# Side-chain changes in a minibinder against a Chloroflexota protein

A phenylalanine on an accessible β-strand marked the centre of the target site, offering its backbone to a strand of the binder and its ring to a helix. The target was a phospholipase/carboxylesterase/thioesterase domain-containing protein from Chloroflexota, and the binder was a 67-residue miniprotein. All structures and binding effects were computed rather than measured, and may be mistaken.

Target sequence: MQGRSDFVMADILGRYEFNPTIITVEDDETTALLRRAEGSDVAMLWAGALFSEKQIHPVALDVANSLASEGVTSLLLKYRKPHELPASIRDTQAAATHLINQRFERIALVGHSFSGAVVISAGTKYDAVVAVAALASQTFGAVTAGHLAPRSLLLIHGTGDTRLSPYCSEQIYSWAKRPKELRFIYGASHGLSEHKSEVSQILTRWLLKNLKVDH

Starting binder sequence: SITAKFTAKASDDTEETRELTRKVLKIQLKIALKRLKSTDDIEVTVIVLAKNSKGAYTESTLTLTKS

Predicted starting complex, target first:
Amino acid sequence: MQGRSDFVMADILGRYEFNPTIITVEDDETTALLRRAEGSDVAMLWAGALFSEKQIHPVALDVANSLASEGVTSLLLKYRKPHELPASIRDTQAAATHLINQRFERIALVGHSFSGAVVISAGTKYDAVVAVAALASQTFGAVTAGHLAPRSLLLIHGTGDTRLSPYCSEQIYSWAKRPKELRFIYGASHGLSEHKSEVSQILTRWLLKNLKVDH
Amino acid sequence: SITAKFTAKASDDTEETRELTRKVLKIQLKIALKRLKSTDDIEVTVIVLAKNSKGAYTESTLTLTKS
Repeated sequence: MQGRSDFVMADILGRYEFNPTIITVEDDETTALLRRAEGSDVAMLWAGALFSEKQIHPVALDVANSLASEGVTSLLLKYRKPHELPASIRDTQAAATHLINQRFERIALVGHSFSGAVVISAGTKYDAVVAVAALASQTFGAVTAGHLAPRSLLLIHGTGDTRLSPYCSEQIYSWAKRPKELRFIYGASHGLSEHKSEVSQILTRWLLKNLKVDH
Repeated sequence: SITAKFTAKASDDTEETRELTRKVLKIQLKIALKRLKSTDDIEVTVIVLAKNSKGAYTESTLTLTKS
């Protein structure tokens, strides 16, 4: 471990065995939190889950906690340059490479908003990526959705989203090939946090279905 | 012609839950019809989950098929 995390290890994150991890990105680096499930060879990578050194996307935290009890490792990625699309794609690809080098055989990518497009773009690169979930996603950067198959695509969008219209997910859905699923959450806003439990349940169930095939 | 199939998993059979399901169906119809018009698909499926402040919930699936 090269870097020092600013996360408080006595809080909920520390009690759930998240470990700071350095992700090498070309000549640069970023940080992630790794929650390794015992004996796991399957992982969920949530791109942009760390908003800052001390702030985690609330749905990402819920999902990571639920997945750990089911033998699925989680990696919660911080971007080097938030809102910079090409750099964020490279960060996500580097994090996926990190997991592949750690012998993870099946990876799902998850992203919310801007990060929805990031994971759709990054998700076409690796055979080990078997599933992509984009929550309240923008369309810019997501045109590669048509190249995800046979990977599974899940789109979730709130019908009350006034920052990024639910039509954005409808457009991405139209670009994608099967297997694909689009779920709307009635009345949910862009952040989806007021529907955290429902979104977490949908996402956790879908991730387990796609990551945990019989061995 | 268009054939419709609608199913819902609902928390209960109260008027509160039925009203929620009807609101959702209206949205599902709008989305599904737009999708049929904008693609070559002959079958489209729209899934919506809703939960209100009283804990009533429904997960509704609407499928439209051209024939």

The binder's second strand paired with the target through backbone hydrogen bonds, from Ile47 to Phe184 and from Leu49 to Phe184 and Tyr186. Its first helix lay against target Tyr186, Phe184, Tyr167, Glu170 and Tyr173. Throughout, mutations refer to the binder, and residues numbered above 67 belong to the target. Each variant was made from, and compared with, the best design so far.

## V48F

Val48, in the second strand, rested against target Phe184. With phenylalanine there, predicted affinity decreased sharply, and the mutation was dropped. The variant could not be placed reliably on the target, so no contacts explained the loss.

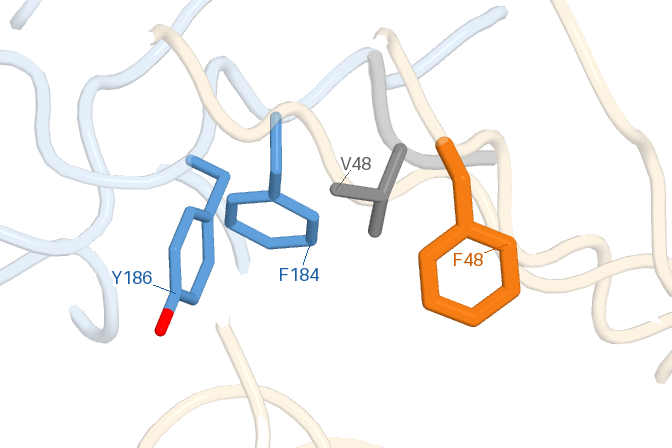
V48F laid onto the earlier pose near Phe184 and Tyr186, with the old side chain gray, the new one orange and target residues blue. The close-ups each come from a single predicted structure, whose polar contacts are dashed; a bond that most other predictions lack is treated as absent in the text.

## S38K/Y57V

Neither Ser38 in the first helix nor Tyr57 in the third strand had a consistent target contact. Replacing both made predicted binding much stronger, and the pair was carried forward. Lys38 hydrogen-bonded to target Tyr167, and Val57 lay against Glu198. Binder Leu49 also reached Ile185, and Lys51 bonded to the backbone of Glu194. The interface may have settled more closely, but neither mutation could be credited alone.

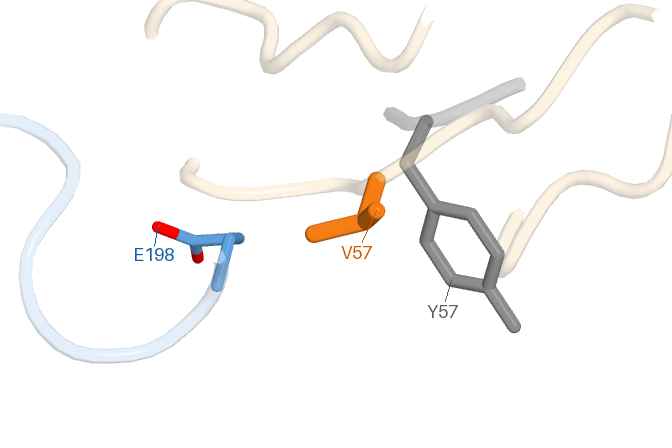
Y57V beside target Glu198.

## L49V

Besides pairing with the target strand, Leu49 touched Ile185 and Glu198. Valine left predicted affinity about the same and was not adopted. It kept the backbone bonds and the Ile185 contact while exchanging Glu198 for Ile202, suggesting that either aliphatic side chain fitted.

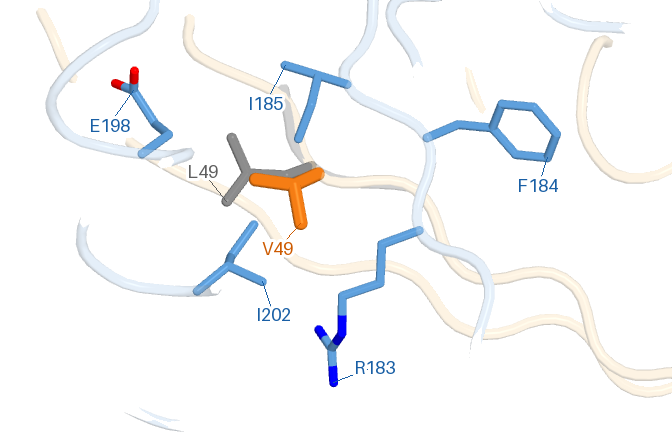
L49V among target Arg183, Phe184, Ile185, Glu198 and Ile202.

## V48F on the S38K/Y57V background

Val48 now touched both Phe184 and Tyr186 of the target. The predicted effect of phenylalanine was strongly positive, and this variant became the best design so far. Phe48 kept both aromatic neighbours and reached Thr159, although binder Val46 lost contact with Phe184. Given the opposite result earlier, the ring probably fitted only in the interface as adjusted by S38K/Y57V.

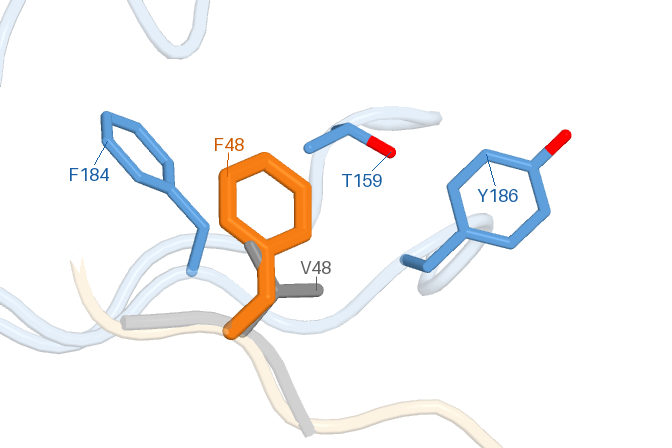
V48F with target Thr159, Phe184 and Tyr186.

## K23Y

Lys23, in the first helix, only grazed target Tyr186. The tyrosine variant was expected to be a much weaker binder and was discarded. Tyr23 did settle against Tyr186, so the contacts did not explain the decline.

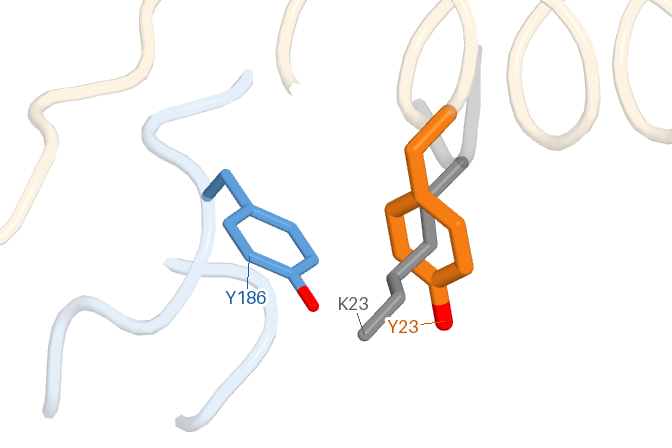
K23Y beside target Tyr186.

## D41Y

Asp41, in a binder loop, formed a salt bridge with target Arg178. Tyrosine made predicted binding far weaker, so aspartate stayed. Tyr41 found no lasting partner and the binder shifted, which could reflect either the lost charge or the added bulk.

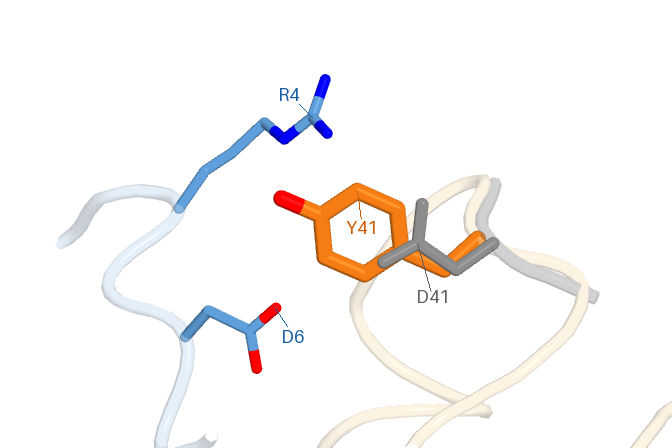
D41Y with the old binder laid onto the new pose, showing target Arg4 and Asp6.

## D41S

The same aspartate, paired with Arg178, was next changed to serine. Predicted affinity again decreased greatly, and the mutation was rejected. Ser41 scarcely reached Arg178, and the binder moved once more. Since small and large neutral residues both fared badly, the negative charge probably helped hold the pose.

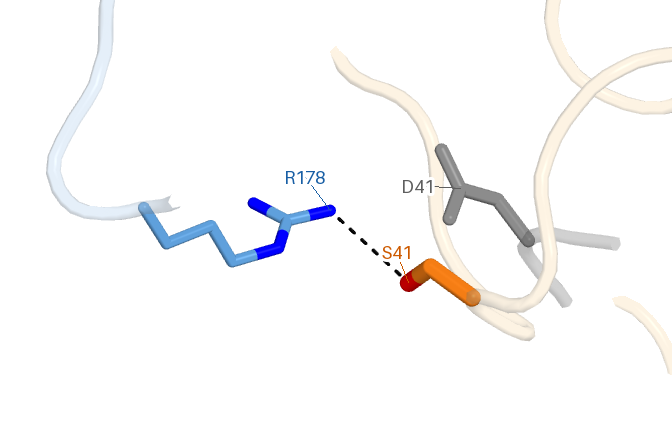
D41S beside target Arg178.

## R35L

Arg35, in the first helix, lay against target Glu170 and Tyr173 and formed a salt bridge with the glutamate. With leucine, predicted affinity increased, and the mutation was kept. Leu35 touched both residues, while binder Lys34 took up a salt bridge with Glu170, Ile31 gained contact with it, and Lys38 hydrogen-bonded to Gln171. Lys51 lost its contacts with Glu194 and His195, as did Val57 with Glu198. Leucine plausibly suited the tyrosine ring while its neighbour supplied the charge.

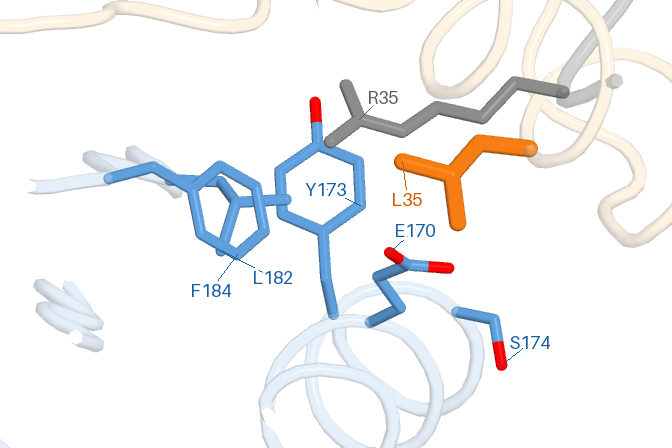
R35L among target Glu170, Tyr173, Ser174, Leu182 and Phe184.

## K51V

Lys51, in the second strand, made a salt bridge with target Glu198. The predicted effect of valine was neutral, and lysine was retained. Val51 touched His195 instead, and the backbone hydrogen bond from binder Thr45 to Tyr173 disappeared. The salt bridge therefore seemed replaceable.

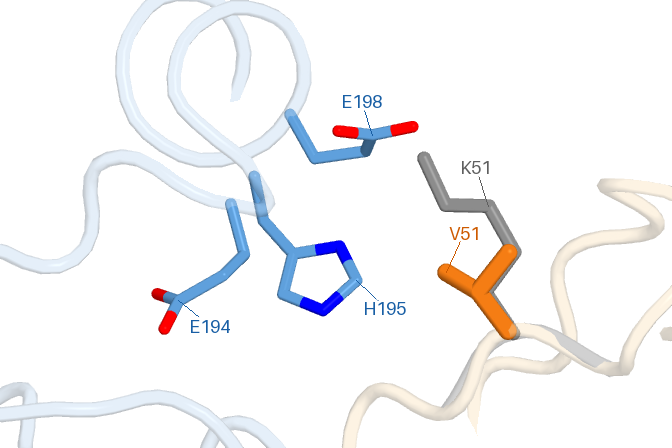
K51V near target Glu194, His195 and Glu198.

## V24Y

Val24, in the first helix, sat against target Tyr186. Predicted binding was weaker with tyrosine, which was not kept. Tyr24 made no consistent contact, binder Ile27 parted from Tyr186, and the Thr45 bond was lost. The ring was probably too large for this part of the helix to stay close.

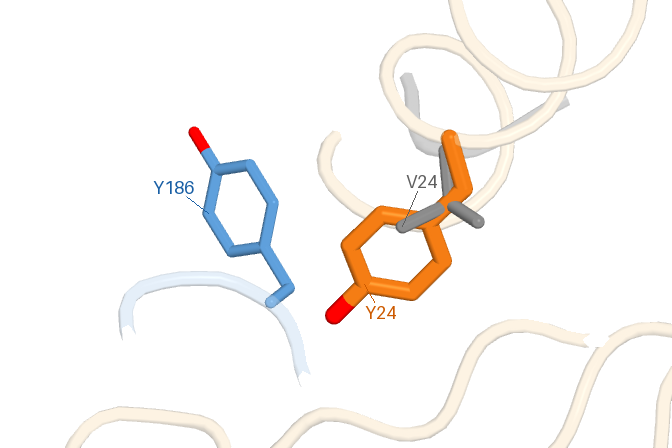
V24Y beside target Tyr186.

## V24L

Leucine was then substituted for Val24 at the same contact with Tyr186. Predicted affinity was essentially unchanged, and valine remained. Leu24 preserved the contact, while Lys51 gained one with His195 and the Thr45 bond lapsed. The position apparently tolerated a modestly larger aliphatic group better than a rigid ring.

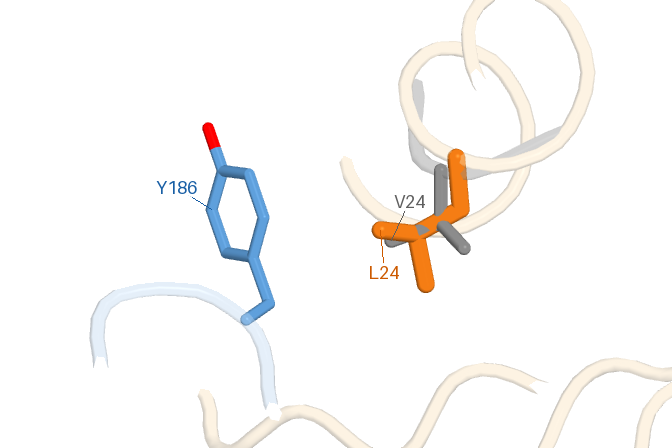
V24L beside target Tyr186.

## K38N

Lys38 donated a hydrogen bond to target Gln171. The asparagine variant was expected to bind about as well and was set aside. Asn38 only brushed Ser174, and the Thr45 bond was absent, suggesting that neither hydrogen bond contributed much.

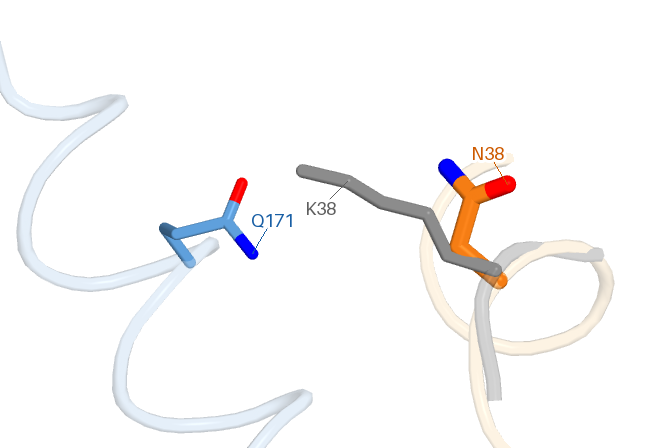
K38N beside target Gln171.

## I31K/K38L

Ile31 contacted target Glu170 and Phe184, and Lys38 bonded to Gln171. Changing both left predicted binding similar, and neither mutation was adopted. Lys31 formed a salt bridge with Glu170 while still touching Phe184, and Leu38 skimmed Tyr167, Glu170 and Ser174. Binder Lys34 and Lys51 gained packing against Tyr167 and Glu198, respectively. Lysine's hydrocarbon stem may have stood in for isoleucine, though the two mutations could also have offset each other.

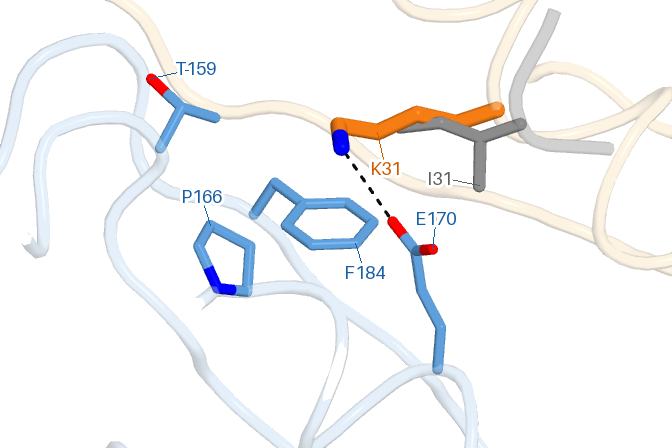
I31K among target Thr159, Pro166, Glu170 and Phe184.

## I31V/K34R

Ile31, against Glu170 and Phe184, was shortened to valine, and Lys34, paired with Glu170, became arginine. Predicted affinity held steady, and the pair was not carried forward. Both positions kept their contacts. Arg34 added Tyr167 and Lys51 added His195, while Phe48 lost Tyr186. These conservative changes probably preserved the essential chemistry.

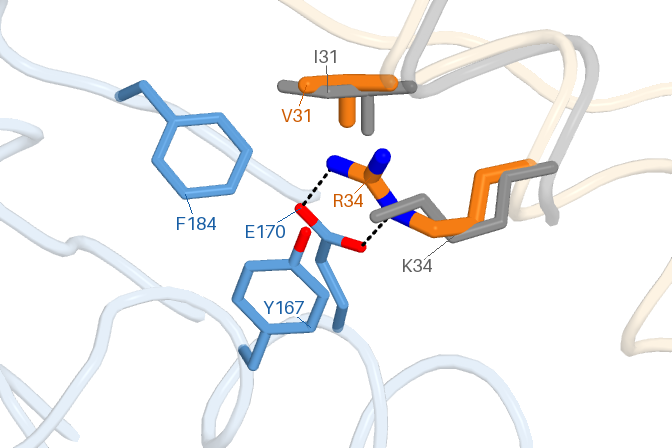
I31V/K34R with target Tyr167, Glu170 and Phe184.

## L35A

Leu35 leaned on target Glu170 and Tyr173. Alanine had no clear predicted effect, so leucine stayed. Ala35 touched both and added a backbone hydrogen bond to Glu170. Binder Ile31 and Lys34 reached Tyr167, and Lys34 traded its Glu170 salt bridge for packing. The earlier gain from R35L may thus have owed more to removing arginine than to leucine's bulk.

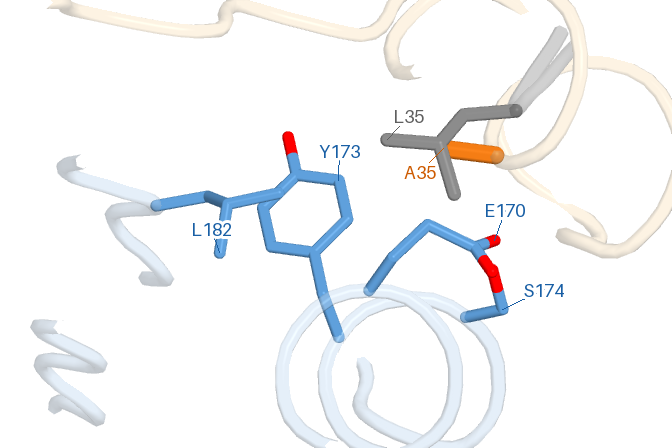
L35A among target Glu170, Tyr173, Ser174 and Leu182.

## K23D/F48W

Lys23 lay at the fringe of target Tyr186, while Phe48 contacted Thr159, Phe184 and Tyr186. The predicted effect of replacing both was negative, and the pair was dropped. Asp23 had no regular partner, and Trp48 kept only Thr159 and Phe184. Binder Val24 and Ile27 also lost Tyr186, and Leu35 lost Glu170. Looser packing around Tyr186 was a likely cause, but the two mutations could not be separated.

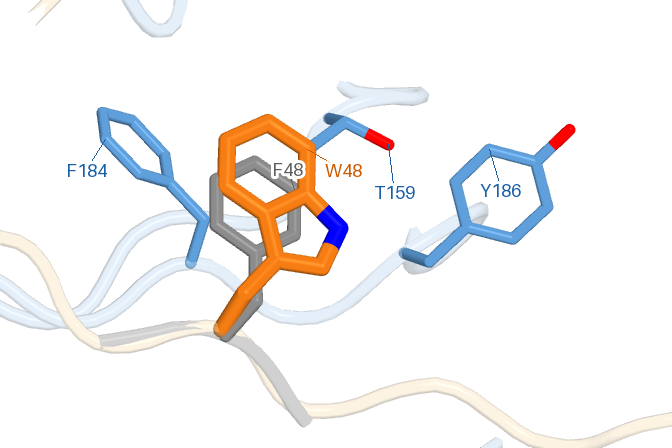
F48W with target Thr159, Phe184 and Tyr186.

## The final design and the target's preferences

The best design overall carried R35L/S38K/V48F/Y57V and was expected to be a much stronger binder than the start.

Final binder sequence: SITAKFTAKASDDTEETRELTRKVLKIQLKIALKLLKKTDDIEVTVIFLAKNSKGAVTESTLTLTKS

In its confidently modelled interface, binder Asp41 paired with target Lys180, Glu43 with Arg178, and Glu59 with Arg183.

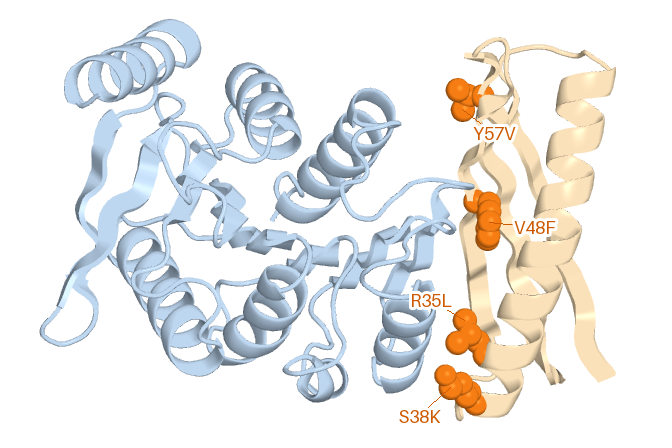
The final complex, with the target pale blue, the binder pale orange and side chains differing from the start as orange spheres.

The predictions favored a binder strand paired with the target's through positions 47 and 49, with leucine or valine at 49. Phenylalanine at 48 was favored against Thr159, Phe184 and Tyr186, but only once S38K/Y57V was present. On the helix, the preferred design placed aliphatic residues at 20, 24 and 27 around Tyr186, a hydrocarbon chain at 31 over Phe184, and leucine at 35 beside Tyr173, where alanine served about equally. Aspartate was favored at 41, facing the basic Arg178 and Lys180, whereas positions 38 and 51 tolerated substitution. The changes to avoid, according to the predictions, were tyrosine at 23 or 24, a return to arginine at 35, the K23D/F48W pair, and a neutral residue at 41.